# Mutating a minibinder against acylphosphatase

The target is an acylphosphatase from a Flavobacteriales bacterium. Its binding site combines an exposed strand edge, a neighbouring helix and nearby loops, which a 76-residue minibinder meets with its first strand and first helix. All structures and binding outcomes here are computed predictions, with no affinity measurements behind them.

Target sequence: MEPMHLQLTIRGKVQGVFFRKSTHEEALRLGLSGTVGNLSDGSVQVHVQGDVVQVEKLLQWCRTGPPRAVVSSFETKGLPIANFSGFTVLR

Starting binder: QMSQKYENIEVTHIVKIPDSVSEEKGRAATRAMVRELYKVQRAEERGILTSKSVREDHERLKKEFPEIDIKLVRRQ

In silico complex, binder last:
């Protein structure tokens, strides 16, 4: 099974609600690599790479996020395989 | 047969899920989008991805999930 690299941009009330920390925990649980960070426009951006089944599970989780998040919309974009060292919360 | 290579096309779905959509439907749409993106990546690697196939897959998604606002954004 070939791995998948997905960029997910999550919009809504998603910063300041522990979205990045929670995404990091979920990605590690699923055995995925990549990054999560806040963008200046108020969105959260995730790069996730790994088995397609586990990538889907992370996206399913991100549809709602942690309890205080309110997700209004998201963008998904497939990207070429990249090199990630585990899963990192970006500053 | 040589298919036209789908050079520089990045497929982006912009998704707004209305409150009226059930959790089951939202999960199904999300799964279908990931599968479509995976299919696109495999087709691109094999040199068989076309603009027509991308558009047809997108239209299939819209027909299957009419309650969910799924927009295709293509680059170049």
């Amino acid at each position: 099974m070939e791995p998948m690299h997905l960029q997910l941009t999550i919009r809504g009330k998603v910063q300041g609600v522990f979205f990045r920390k929670s995404t990091h925990e979920e990605a590690l649980r699923l055995g995925l690599s990549g990054t999560v960070g806040n963008l200046s426009d108020g969105s959260v951006q995730v790069h996730v790479q790994g088995d397609v089944v586990q990538v889907e599970k992370l996206l399913q989780w991100c549809r709602t996020g942690p309890p205080r998040a309110v997700v209004s919309s998201f963008e998904t974009k497939g990207l070429p395989i990249a090199n990630f060292s585990g899963f990192t919360v970006l500053r | 047969q040589m298919s036209q290579k789908y050079e520089n096309i990045e497929v982006t779905h912009i998704v707004k899920i209305p409150d009226s959509v059930s959790e089951e439907k939202g999960r199904a749409a999300t799964r279908a989008m990931v599968r479509e993106l995976y299919k696109v990546q495999r087709a691109e690697e094999r040199g068989i991805l076309t603009s027509k196939s991308v558009r047809e897959d997108h239209e299939r998604l819209k027909k299957e999930f009419p309650e969910i606002d799924i927009k295709l954004v293509r680059r170049q």

Each trial mutates the baseline, meaning the best design so far.

## Trial 1: K16H

Problem: Rate K16H for predicted binding: helps, hurts, or neutral?

Solution: Neutral, so the baseline stays. On the binder's first strand, Lys16 only grazes target Ser72 and Ser73, and histidine just brushes Ser72.

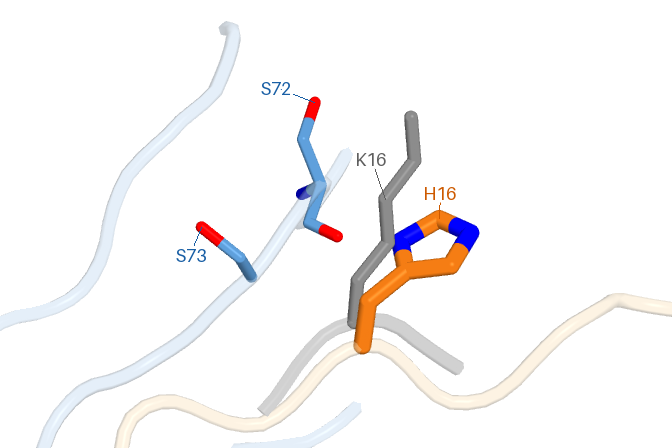
K16H beside target Ser72 and Ser73, with the old side chain gray, the new one orange and target residues blue. Each close-up shows one of several predicted models, with close polar atoms joined by dashes; a bond that most other predictions lack is treated as absent in the text.

## Trial 2: E23V

Problem: Would swapping the baseline for E23V improve predicted binding?

Solution: No, it is a lateral change. The binder helix loses Glu23's salt bridge to target Arg63, suggesting that this charge pair contributes little.

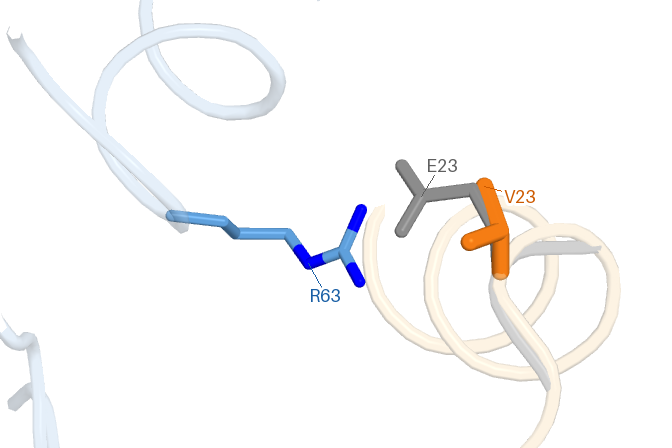
E23V beside target Arg63.

## Trial 3: T12V

Problem: Does T12V reduce the binder's predicted hold?

Solution: No, the hold is unaffected. On the binder strand, Thr12 rests against target Glu75, while the similarly branched valine leans on target Lys77, apparently an even trade.

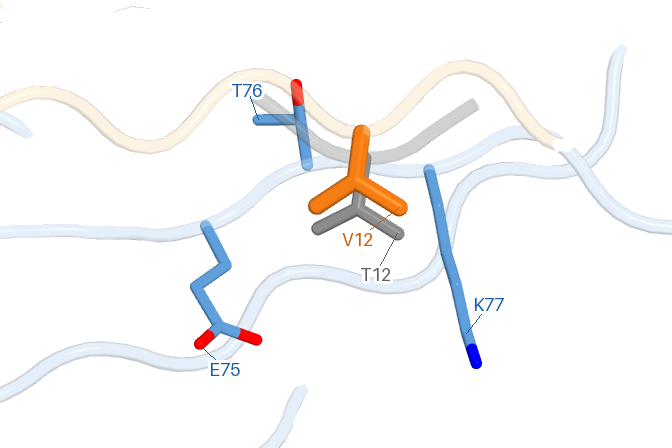
T12V with target Glu75, Thr76 and Lys77.

## Trial 4: T12W/V34F

Problem: Does T12W/V34F weaken or strengthen the modelled association?

Solution: It does neither. Binder position 12 again trades target Glu75 for Lys77. On the binder helix, Phe34 keeps valine's contacts with target Met4 and Glu56 and adds Val52, Val55 and Leu59. Losses elsewhere, including binder Tyr38's hydrogen bond to the target Glu2 backbone, may offset this packing.

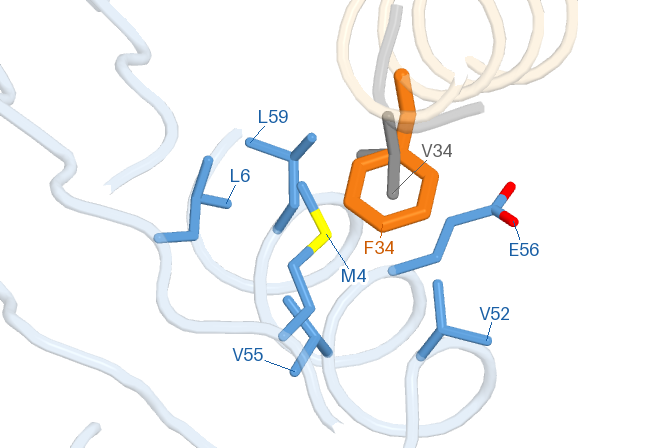
V34F among target Met4, Leu6, Val52, Val55, Glu56 and Leu59.

## Trial 5: G26A

Problem: Is G26A predicted to bind more tightly than the baseline?

Solution: Yes, and it becomes the baseline. Binder Ala26, like glycine, only skims target Gln60 and Arg63, while binder Tyr38 gains packing against target Glu2. Alanine favors helices more than glycine does, so it may steady the binding helix.

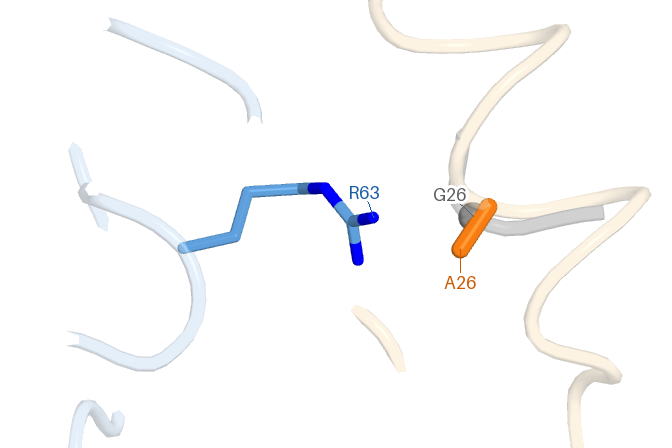
G26A beside target Arg63.

## Trial 6: A26D

Problem: Would A26D strengthen the binder's predicted grip?

Solution: No, it weakens the grip greatly, and Ala26 stays. Binder Asp26 forms a salt bridge with target Arg63, but that arginine loses its bridge to binder Glu23 and its hydrogen bond to binder Thr30. Aspartate may disrupt this network, and it is also a poor helix former.

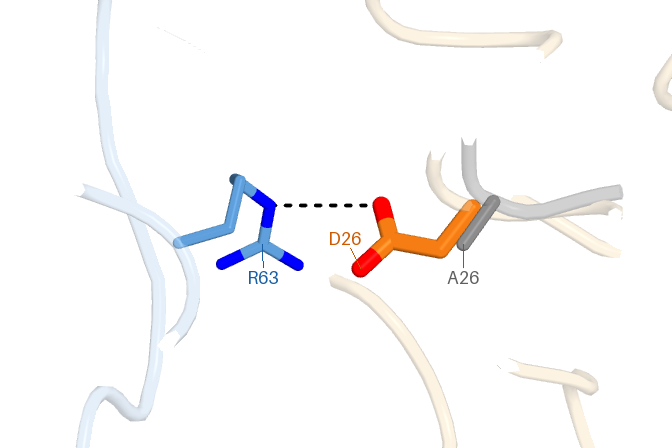
A26D beside target Arg63.

## Trial 7: R74I

Problem: Does R74I help predicted binding, hurt it, or leave it alone?

Solution: It helps and is carried forward. On the binder's second strand, neither residue makes lasting target contact, so direct contacts do not explain the gain. Isoleucine suits strands and may support the fold. Elsewhere, binder Gln41 gains a hydrogen bond to the target Pro3 backbone.

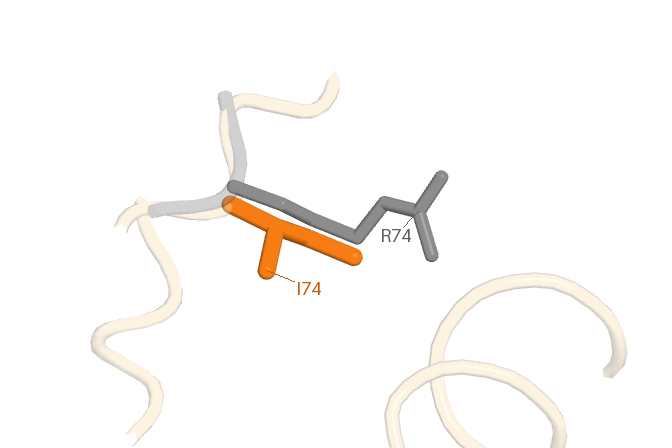
R74I, with no target residue close enough to draw.

## Trial 8: H13Y/L37A

Problem: Would replacing the baseline with H13Y/L37A improve predicted binding?

Solution: Yes, and both mutations join the baseline. Binder Tyr13 keeps histidine's backbone pairing with target Thr76. On the binder helix, Leu37 packed against that threonine, whereas Ala37 lightly touches target Met4, Leu6 and Gly78.

Binder Val34 now reaches target Leu59, and binder Gln41 meets target Gly78 and Leu79. A smaller side chain may let the helix settle closer, although neither mutation is tested alone.

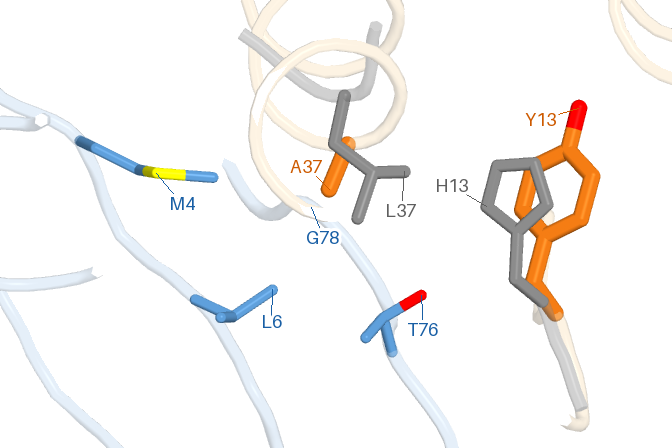
H13Y/L37A with target Met4, Leu6, Thr76 and Gly78.

## Trial 9: Y13F

Problem: Is Y13F expected to bind more tightly than the baseline?

Solution: No, binding is essentially unchanged. Binder Phe13 keeps the backbone hydrogen bond to target Thr76, so tyrosine's hydroxyl appears dispensable.

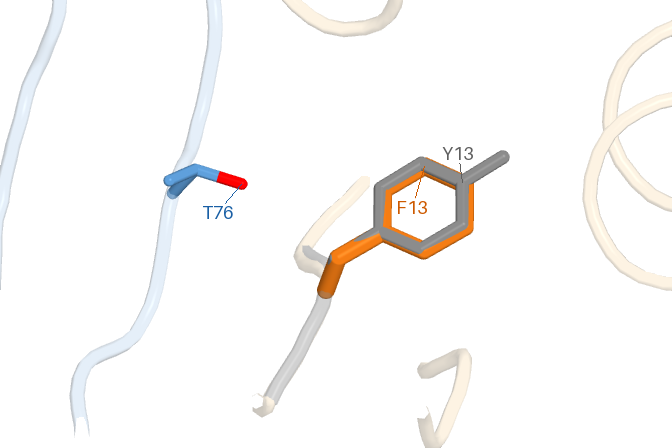
Y13F beside target Thr76.

## Trial 10: K25Q/V73I

Problem: Would K25Q/V73I strengthen the modelled grip?

Solution: No, it stays roughly where it was. Binder positions 25, on the first helix, and 73, on the second strand, lack persistent target contacts before and after.

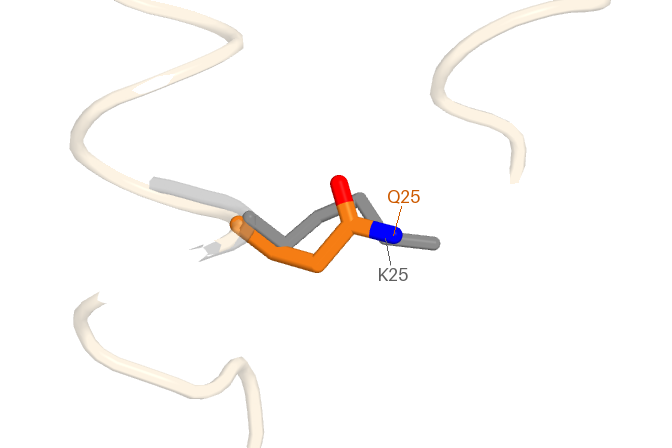
K25Q, with no target residue near enough to show.

## Trial 11: V11Y

Problem: Does V11Y loosen the predicted hold?

Solution: No, the hold is about the same. On the binder strand, valine and tyrosine alike only brush target Thr76 and Lys77, so the ring adds no real packing.

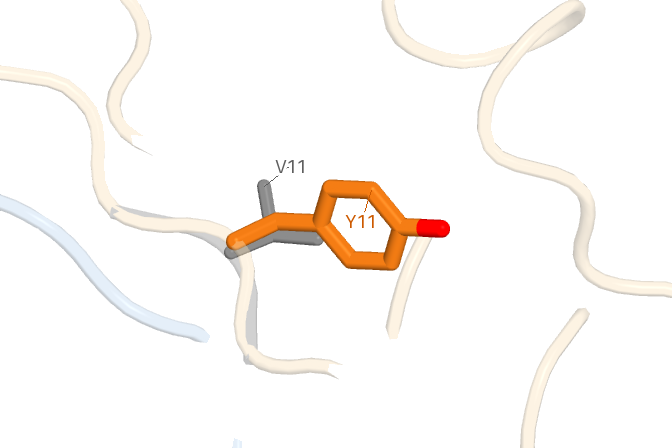
V11Y, with no target residue within drawing range.

## Trial 12: R42K

Problem: Does R42K weaken or strengthen the computed association?

Solution: Neither. On the binder helix, Arg42 lies against target Glu2, and lysine forms a salt bridge with it. Binder Glu45 also ends up near that glutamate, so repulsion may cancel the benefit.

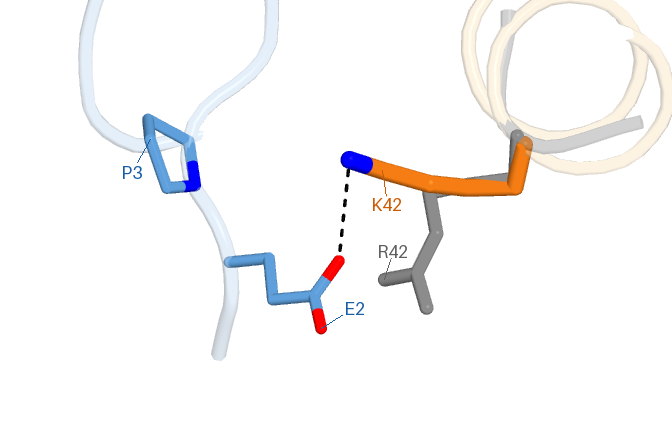
R42K with target Glu2 and Pro3.

## Trial 13: Y38L/E44D

Problem: Rate Y38L/E44D for modelled binding: helps, hurts, or neutral?

Solution: Neutral. On the binder helix, Leu38 retains tyrosine's packing against target Met4 and Val52 but loses its contacts with Glu2. Shortening binder Glu44 gives up target Pro80, and binder Gln41 loses hydrogen bonds to the target backbone. The retained hydrophobic packing may matter more than these contacts.

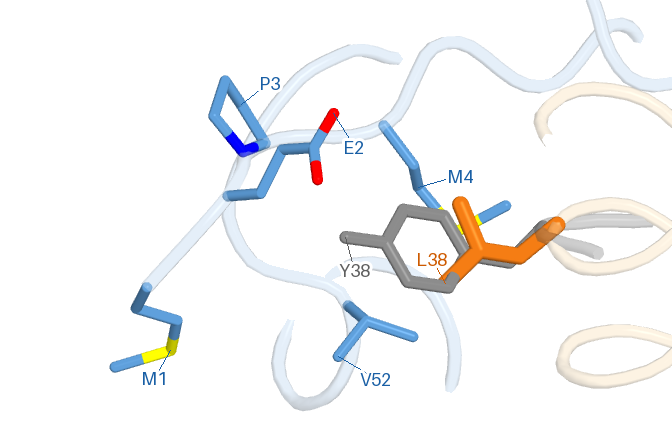
Y38L with target Met1, Glu2, Pro3, Met4 and Val52.

## Trial 14: R27T

Problem: Would adopting R27T improve predicted binding?

Solution: No, it is a sideways step. Binder Thr27 preserves arginine's packing and backbone hydrogen bond with target Gln60. A like charge near target Arg63 disappears, but so does binder Thr30's hydrogen bond to it, perhaps balancing out.

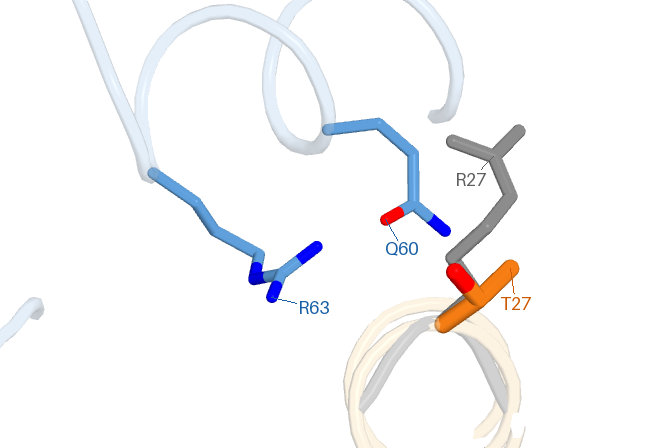
R27T with target Gln60 and Arg63.

## Trial 15: K16T

Problem: Does K16T reduce the computed hold?

Solution: No, the hold is unaffected. Binder Lys16 rests on target Ser73 in this baseline, while threonine merely grazes Ser72 and Ser73. That packing seems to matter little.

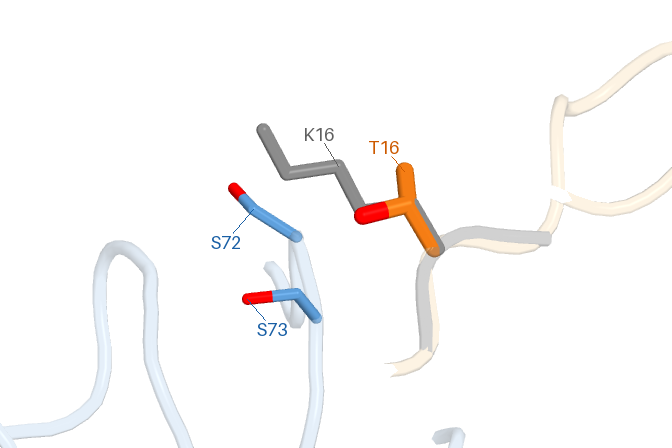
K16T beside target Ser72 and Ser73.

## Trial 16: A37E/E45P

Problem: Does A37E/E45P weaken or strengthen the predicted association?

Solution: It weakens it, and the baseline stands. Binder Glu37 goes beyond alanine's light touch, packing against target Leu6, Thr76 and Lys77 and hydrogen bonding to Thr76 and the Gly78 backbone. Binder Pro45 loses glutamate's contacts with target Pro80 and Ile81.

Burying a charge could be costly, as could placing proline in a helix, but this trial cannot separate the two.

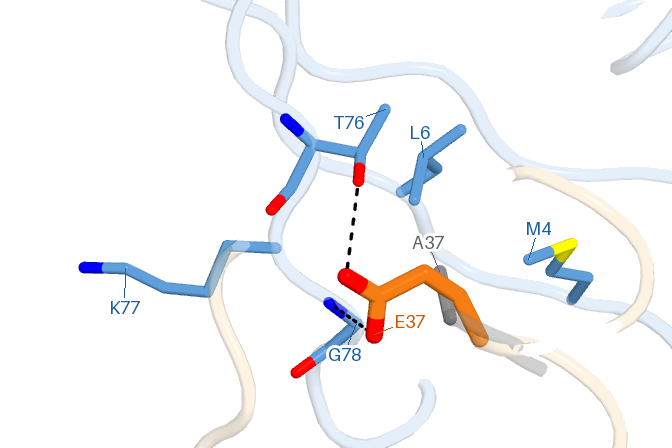
A37E among target Met4, Leu6, Thr76, Lys77 and Gly78.

## Trial 17: E10A/E23D

Problem: Is E10A/E23D predicted to bind more tightly than the baseline?

Solution: No, binding is essentially unchanged. The binder strand loses Glu10's salt bridge to target Lys77, while binder Asp23 preserves the bridge to target Arg63. Competition from water may make the lost pair cheap to give up.

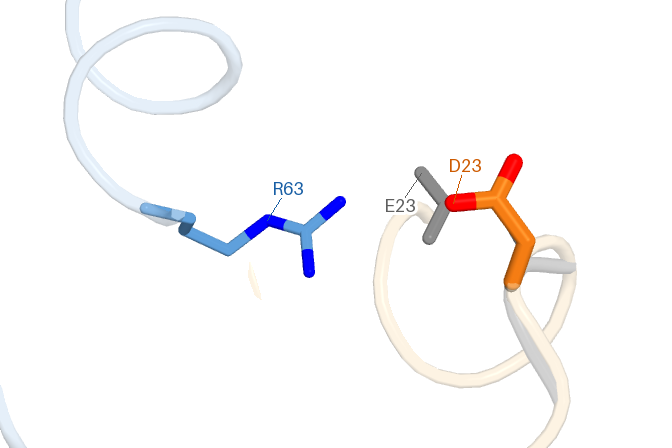
E23D beside target Arg63.

## Trial 18: Y13H/A26K

Problem: Would Y13H/A26K strengthen the expected grip?

Solution: No, it stays about level. Binder His13 maintains backbone pairing with target Thr76, and binder Lys26, much like alanine, only skims the target near Arg63. Lysine is comfortable in helices, which may explain why it is tolerated here while aspartate is not.

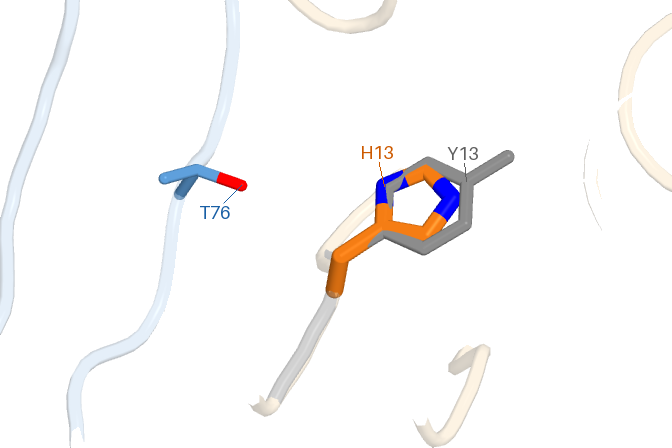
Y13H beside target Thr76.

## The resulting design

The best design overall carries H13Y/G26A/L37A/R74I. It is predicted to bind far better than the start, and its interface is modelled with confidence.

Final binder: QMSQKYENIEVTYIVKIPDSVSEEKARAATRAMVREAYKVQRAEERGILTSKSVREDHERLKKEFPEIDIKLVIRQ

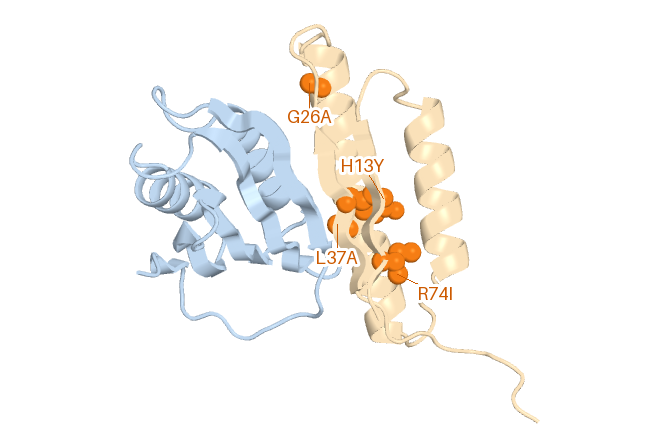
The final complex, with the target pale blue, the binder pale orange and side chains that differ from the start as orange spheres.

## What this target wants

The predictions favor a binder strand that pairs through the backbones of positions 13 and 15 with target Thr76 and Phe74. Tyrosine, phenylalanine and histidine all support that pairing at 13.

Along the binder helix, they favor hydrophobic side chains at 34 and 38, facing the target patch around Met4, Val52 and Leu59. Binder Thr30 and Arg31 also engage the target helix, and binder Gln41 and Glu45 its loops, although none is mutated alone.

The favored binder has helix-friendly alanine at 26, isoleucine at 74 and a small residue at 37, the last introduced only alongside Tyr13. The predictions argue against aspartate or glycine at 26, and against combining Glu37 with Pro45. Adding or removing a peripheral salt bridge generally makes little predicted difference.